The binder covers a mostly helical face of a type II toxin-antitoxin system toxin of the RelE/ParE family, from Gammaproteobacteria. Acidic and aromatic side chains line this surface, and a short strand runs alongside. The binder is a nanobody, numbered sequentially along its chain. All structures and outcomes described here are computed predictions, not measurements.

Target sequence: MYNMPFSVHILTQVRKAISKMPQSLQEKIYFDLDDLETYGNELQEPKVRDLGNGLKELRTTAKEGIARSFFFFHIGKQIFVVHAIQKKTQKTPKQDLMLAKVRMKQLKDQLKP

Starting binder: QVQLVESGGGLVQPGGSLRLSCAASGRDFSKIAINWVRQPPGKGLEWVSGIGRSGSLKTYADSVEGRFTIIRDNDKKMVYLQMTSLKTEDTAVYYCAKGIPGSGIPRLDYEGQGTQVTVSS

Predicted complex (target, then binder):
């Protein structure tokens, strides 16, 4: 009947990480997160990439660079954003991927009934 | 074409609570994100909180996180700022503004008269 929007939850450390990025990139990240709130799982490649085991990556491109926001879907149309990075160099994504996975597991454990 | 009018300000003691309202008129309120900004006496504007179009994407300045809650009701065309544990530093004129949460003051559109909040013993 209604296409109900998703609830997007951003961890405090993620909001703080975004605040350190260039302003045009911050604006575009929040624009893209607002789209994620509205469209949820309808957003697909190339905007959203599946990283396996429920972890997904939202890709944001702005004039001053590229950002990756890591999130997962939870029951009840909930979305949790657990990590965000600005891709300025060829810095290895392994460290950031692992951090996102750790935070997803920690949060899923807290959300268990 | 969305116009915003602030209300609900007043005088409260430290530790008190107050709920500000932002009433919208015009079409397409549900298509815009809304923010609260404030101007303390003799200081410039500072961003306080923002909320996405559907009401679930919420962001807060560090100075108010944990004390203020932003809420929107798209059916009633309202945004609220529930303030608790108020401090004298929260004294300011509060404005609601159109724009993406976290986009920064220069990119926010605010034209209302604001509503005065005074926190004083």
């Amino acid at each position: 009947m209604y296409n109900m929007p998703f609830s997007v939850h951003i961890l405090t450390q993620v909001r703080k990480a975004i605040s350190k990025m260039p302003q045009s990139l911050q604006e575009k990240i929040y624009f893209d997160l607002d789209d994620l709130e509205t469209y949820g799982n309808e957003l697909q490649e190339p905007k959203v990439r599946d990283l396996g085991n429920g972890l997904k990556e939202l890709r944001t491109t702005a004039k001053e660079g590229i950002a990756r926001s890591f999130f997962f879907f939870h029951i009840g149309k909930q979305i949790f954003v657990v990590h965000a990075i600005q891709k300025k160099t060829q810095k290895t994504p392994k460290q950031d991927l692992m951090l996102a996975k750790v935070r997803m597991k920690q949060l899923k454990d807290q959300l268990k009934p | 074409q969305v116009q915003l009018v602030e209300s609900g300000g007043g005088l409260v003691q430290p530790g008190g609570s107050l709920r500000l309202s932002c009433a919208a008129s015009g079409r397409d309120f549900s298509k815009i994100a809304i923010n609260w900004v404030r101007q303390p006496p003799g200081k410039g504007l500072e961003w306080v909180s923002g909320i996405g179009r559907s009401g679930s994407l919420k962001t807060y300045a560090d100075s108010v996180e944990g004390r203020f809650t932003i809420i929107r009701d798209n059916d009633k065309k309202m945004v609220y700022l529930q303030m608790t544990s108020l401090k004298t530093e929260d004294t300011a004129v509060y404005y609601c503004a159109k724009g993406i949460p976290g986009s920064g003051i220069p990119r926010l559109d605010y034209e209302g008269q604001g509503t005065q909040v005074t926190v004083s013993s």

At the start, the binder's CDR2 loop lies between helix and strand. Its R53 forms salt bridges with target D34 and D35, S56 hydrogen-bonds to target E37 and the backbone of F6 and V8, and L57 rests against target I10, L33 and D34. Binder Y60, D62 and E65 hold target R15, while CDR3 reaches target E27, Y30 and F31. Each mutant is built on the best design so far, the incumbent.

The first mutant is S54L/P101L. In CDR2, S54 touches target P5 and hydrogen-bonds to E37; in CDR3, P101 only grazes target Y30. The mutant is predicted to bind more tightly than the starting design, and both edits are kept. L54 gives up the hydrogen bond but lies against target P5, E37 and T38, and L101 settles on Y30. Added nonpolar contact probably helps, though neither leucine can be credited alone.

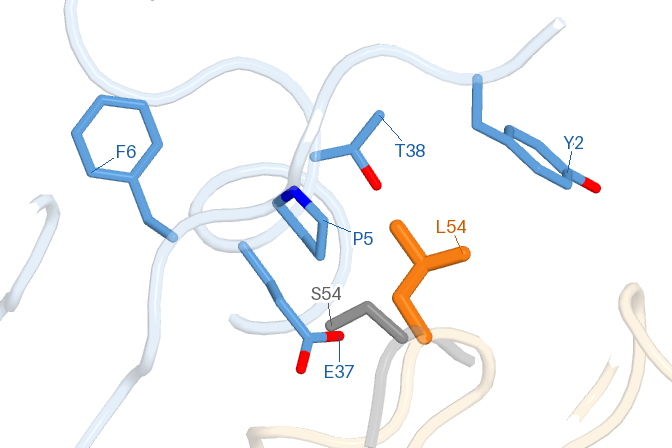
S54L beside target P5, E37 and T38, with the old side chain gray, the new one orange and target residues blue. Only one of the repeated predictions is pictured each time, with dashes for its possible hydrogen bonds; the discussion ignores those that don't recur across predictions.

S56T/G102N/R107G alters three polar contacts: those of S56 with target F6, V8 and E37, the backbone hydrogen bond of G102 to target Q23, and the salt bridge of R107 with target E27. The predicted consequence is greatly weakened binding, and the incumbent stays. No reliable pose emerges. Losing the salt bridge may contribute, but the edits cannot be separated.

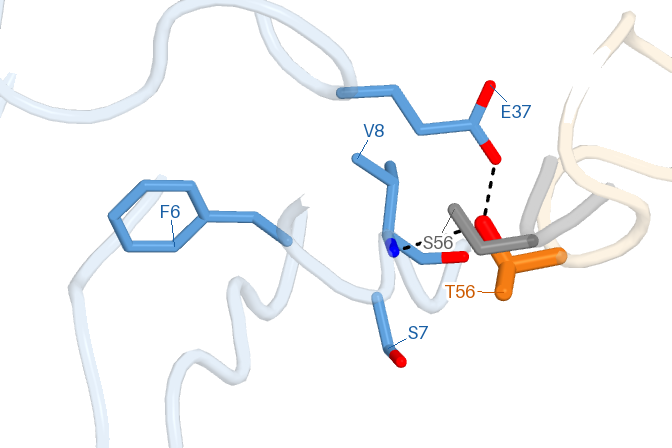
S56T with target F6, S7, V8 and E37.

S56T/S103G/G104F joins the same CDR2 edit to changes at S103, which hydrogen-bonds to target E27, and G104, which brushes target Q23. Adding these edits is expected to make binding much weaker, and they are dropped. The binder's placement is uncertain, so no contact explains the loss.

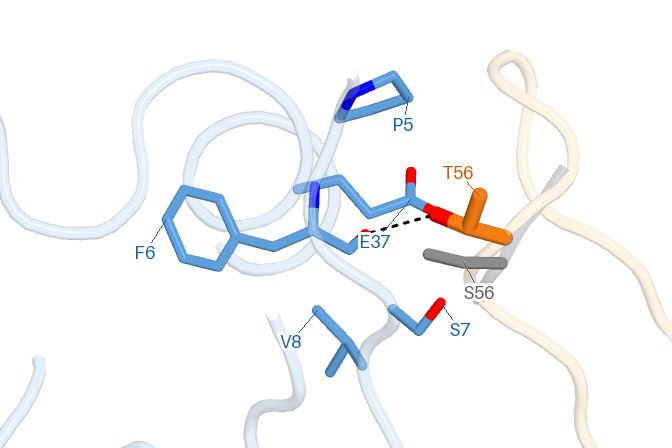
S56T next to target P5 through V8 and E37.

In A33L/I100K/S103G, the CDR1 residue A33 has no steady partner, while I100 leans on target E27 and S103 hydrogen-bonds to it. This mutant is modelled as tighter than the incumbent and replaces it. Binder L33 just reaches target D34, K100 lies against E27, and G103 skims Q23 and E27. Binder R53 also recovers a backbone hydrogen bond to D34. Lysine plausibly suits the acidic surroundings, although no salt bridge appears and its share of the gain is unknown.

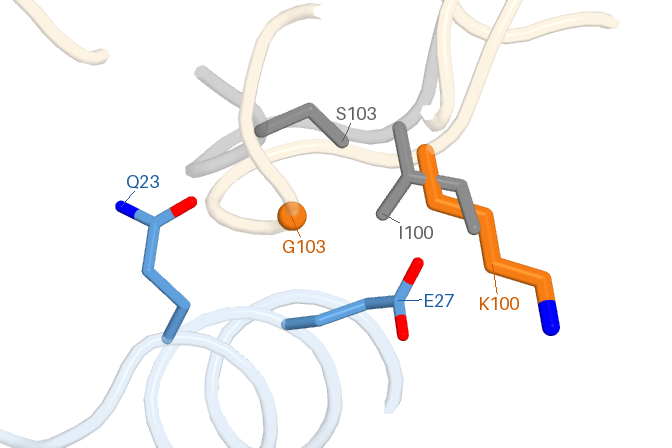
I100K and S103G near target Q23 and E27.

L33N/R53P changes two binder residues that face target D34: L33, which touches it lightly, and R53, which engages it through backbone and side chain and also pairs with D35. The computed consequence is far weaker binding, and neither edit is kept. The complex has no dependable pose. Proline lacks both a positive charge and a backbone NH, making it the likelier cause.

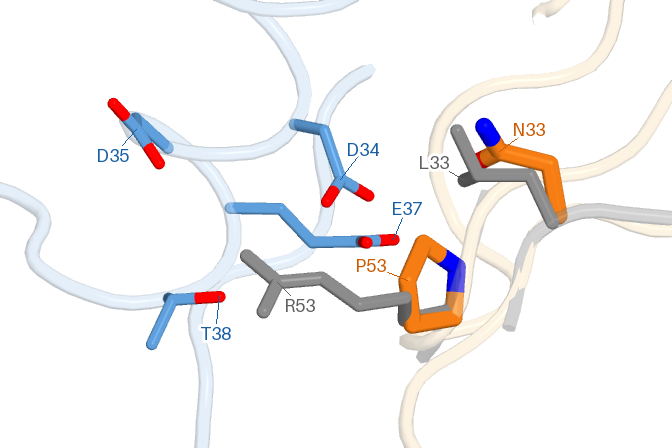
R53P and L33N laid onto the incumbent's pose, with target D34, D35, E37 and T38.

G104F, now alone, replaces a glycine that scarcely meets target Q23. Adding it is predicted to make binding tighter, and it joins the incumbent. The ring lies against target Q23 and E27, probably covering side-chain carbons that glycine leaves exposed, while binder L57 loses contact with target Y30. An edit from a losing combination can thus help in another setting.

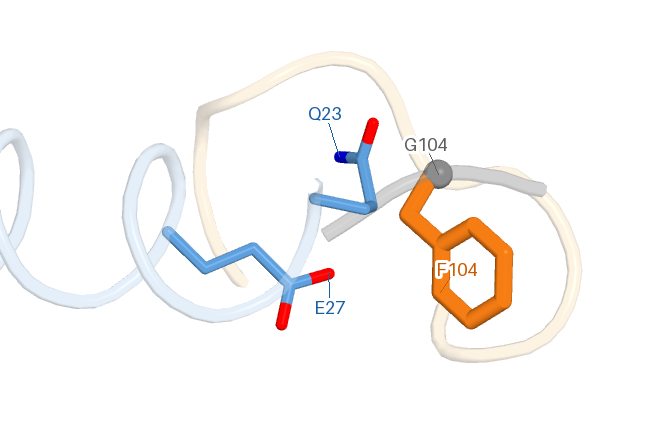
G104F with target Q23 and E27.

G102N gives a side chain to the glycine whose backbone bonds to target Q23. The mutant is predicted to be far looser than the incumbent and is set aside. With no trustworthy pose, the cause is conjecture: CDR3 in its present sequence may need glycine's freedom to bend.

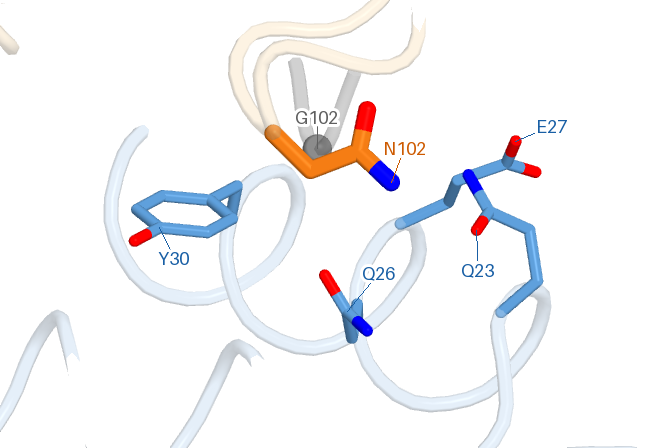
G102N among target Q23, Q26, E27 and Y30.

S56T/G102N pairs that edit with a change at S56, which touches target S7 and hydrogen-bonds to E37 and the V8 backbone. The expected consequence is sharply weakened binding, so the incumbent stands. Again the binder finds no clear placement, and threonine evidently does not offset the asparagine.

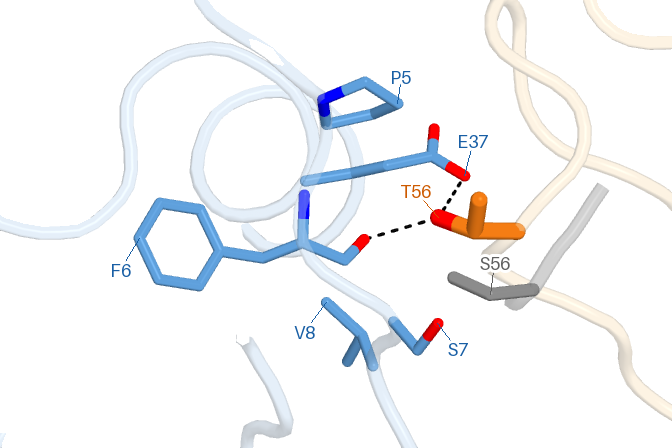
S56T beside target F6, S7, V8 and E37.

L54S/F104G restores two starting residues, removing the leucine against target P5, E37 and T38 and the ring against target Q23 and E27. These reversions should make predicted binding weaker, and they are not kept. S54 contacts only E37, and G104 hardly reaches Q23. Binder R53 gains a hydrogen bond to target T38 but loses its D35 salt bridge and part of its hold on D34. Reduced packing is a likely reason, though the loss of F104 alone might suffice.

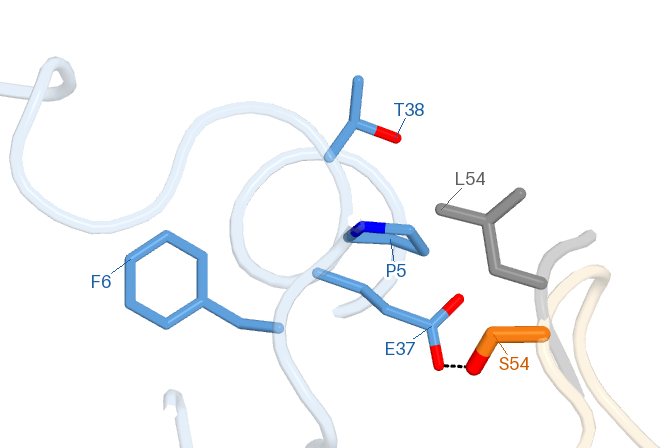
L54S with target P5, F6, E37 and T38.

G52R/K100F/F104H changes a CDR2 glycine at the edge of target D34 and E37, the lysine on target E27, and the phenylalanine on target Q23 and E27. The mutant is computed to be much looser than the incumbent and is discarded. Its pose is unresolved. Arginine may crowd CDR2 despite its complementary charge, or CDR3 may miss its lysine.

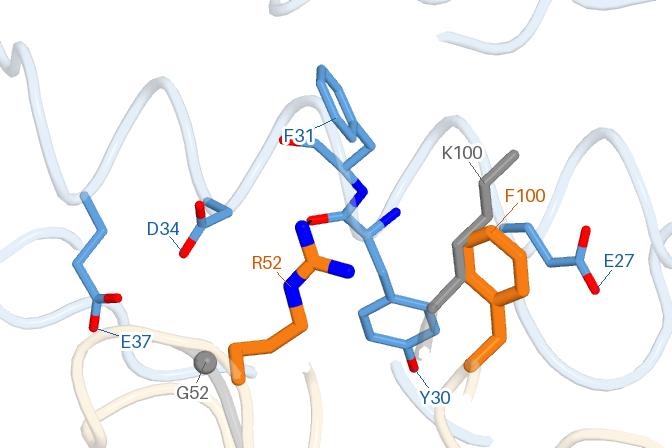
G52R and K100F with target E27, Y30, F31, D34 and E37.

R53Q/L101F/R107K edits the arginine paired with target D34 and D35, the leucine on target Y30, and the arginine paired with target E27. The predicted consequence is much weaker binding, leaving the incumbent in place. No credible pose is available. Glutamine cannot form salt bridges, and lysine offers fewer hydrogen-bonding geometries than arginine, so both acidic sites may be less well served.

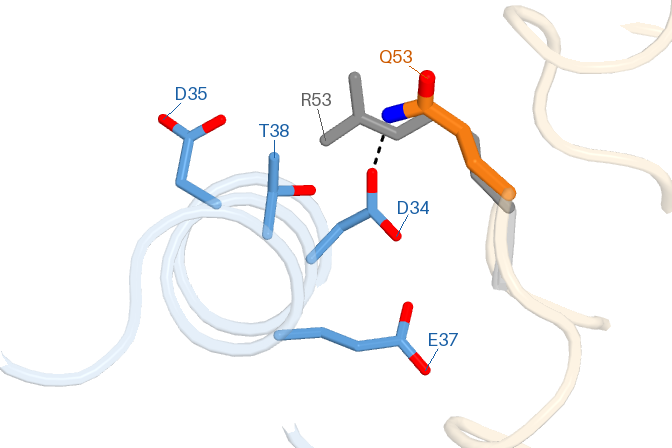
R53Q facing target D34, D35, E37 and T38.

S56T by itself adds a methyl group to the serine between target S7, V8 and E37. The edit is expected to make binding weaker, and serine stays. Yet T56 keeps the hydrogen bonds and adds one to the target F6 backbone, and binder L57 gains contact with V8 and E37. Only the packing of binder E65 against target T12 is lost. These contacts do not explain the decline.

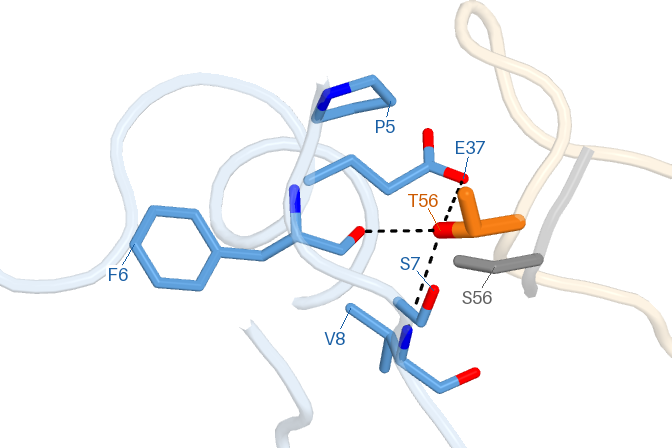
S56T alongside target P5, F6, S7, V8 and E37.

S56T/G102N/I105G revisits the serine beside the target's strand and the glycine bonded to target Q23, and also trims I105, which has no lasting target contact. The mutant is predicted to bind more tightly than the incumbent, and all three edits carry forward. T56 reaches target P5 and bonds to the backbone of F6 and V8. N102 lies against target F31 and bonds through its backbone to E27. Binder L33 and R53 also engage F31, while E65 lets go of target T12.

Since S56T/G102N fares badly on the same incumbent, I105G makes the difference, although G105 has no steady target contact either. A glycine here may restore flexibility lost at position 102. Consistent with a rearranged loop, binder F104 now rests on target Y30, and L101 on S24 and E27.

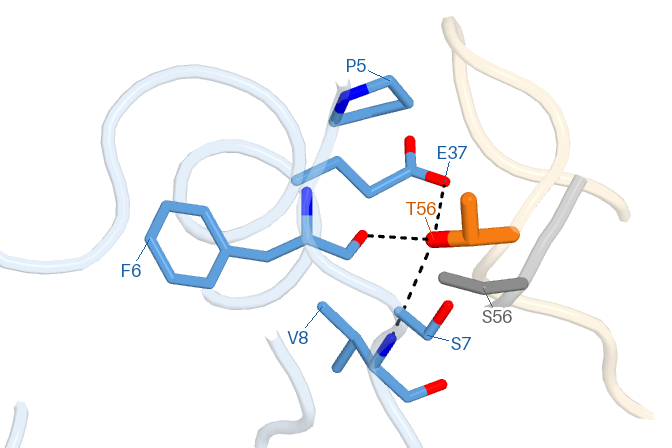
S56T with target P5, F6, S7, V8 and E37.

In G99R/F104Y/R107K, G99 grazes target E27, F104 covers target Y30, and R107 hydrogen-bonds to target Q23 and S24 while pairing with E27. The modelled consequence is greatly weakened binding, and the edits are dropped. The binder cannot be placed with confidence. A bulky residue at 99 may disturb the loop, and lysine may not span all of arginine's partners.

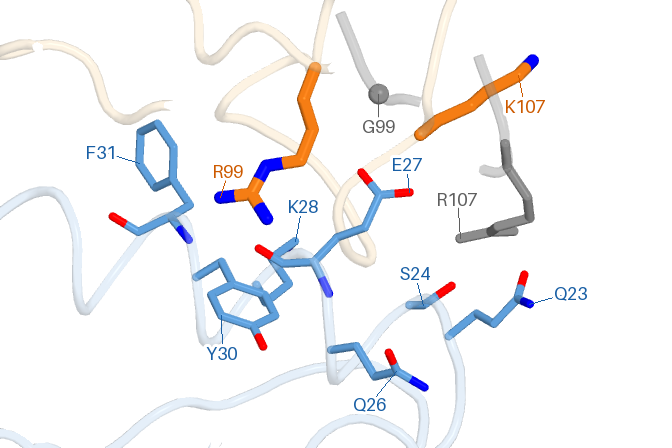
R107K and G99R laid onto the incumbent's pose, with target Q23, S24, E27 and Y30.

K100A shortens a residue whose only steady contact is now a backbone hydrogen bond to target E27. The edit is predicted to make binding far weaker, so lysine stays. A100 merely brushes E27 and Y30. Binder L101 loses its hold on target S24 and E27, and both it and N102 now touch Y30. The lysine therefore seems to help position the loop, perhaps aided by attraction to the acidic surface.

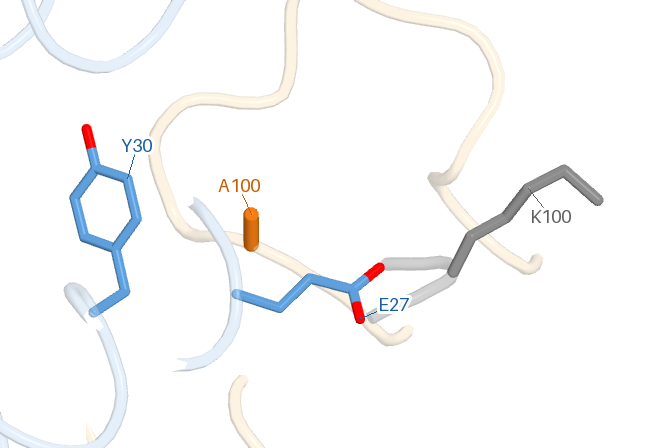
K100A near target E27 and Y30, with the old binder laid onto the new pose.

L33M/L54K/R107H changes binder L33 on target F31 and D34, L54 on target P5, E37 and T38, and R107 at target Q23, S24 and E27. The mutant is expected to be far looser than the incumbent and is not adopted. M33 adds contact with target Y30, but K54 retains only T38. H107 hydrogen-bonds to Q23 and E27 without the salt bridge or the bond to S24, and binder R53 and T56 lose hydrogen bonds too. The changes at 54 and 107 are the likelier causes, though neither is isolated.

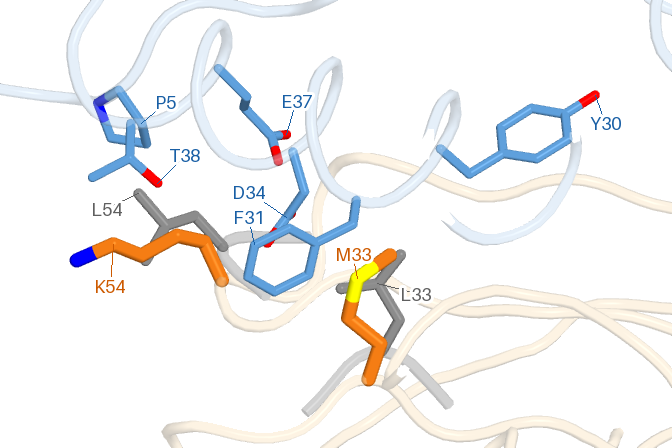
L54K and L33M with target P5, Y30, F31, D34, E37 and T38.

The best design overall is A33L/S54L/S56T/I100K/P101L/G102N/S103G/G104F/I105G. It has a confidently modelled interface and is predicted to bind far more tightly than the start.

Final binder: QVQLVESGGGLVQPGGSLRLSCAASGRDFSKILINWVRQPPGKGLEWVSGIGRLGTLKTYADSVEGRFTIIRDNDKKMVYLQMTSLKTEDTAVYYCAKGKLNGFGPRLDYEGQGTQVTVSS

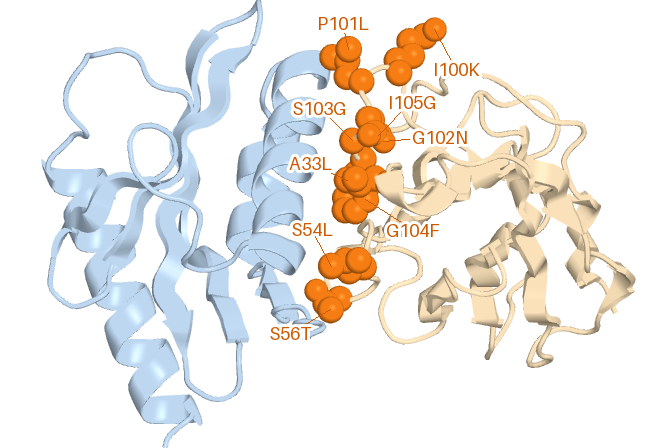
The final complex, with the target pale blue, the binder pale orange and side chains that differ from the start as orange spheres.

Against this target, the predictions favor arginines at both acidic sites: binder R53 for target D34 and D35, and binder R107 for target E27. In CDR2 they favor leucines at 54 and 57, with backbone hydrogen bonds to target E37 and a small hydroxyl side chain at 56 linking E37 to the target's strand. Binder Y60, D62 and E65 hold target R15, though no edit tests them.

In CDR3, the favored arrangement turns the backbone of positions 100 to 103 toward target E27, with lysine at 100 and phenylalanine at 104 over target Y30. Binder L33 and N102 cover target F31. The predictions disfavor shortening K100 to alanine, as well as every tested combination that replaces R53 or R107 or puts arginine in place of G52 or G99. T56 and N102 are favored only in company with G105, so these three are best carried together.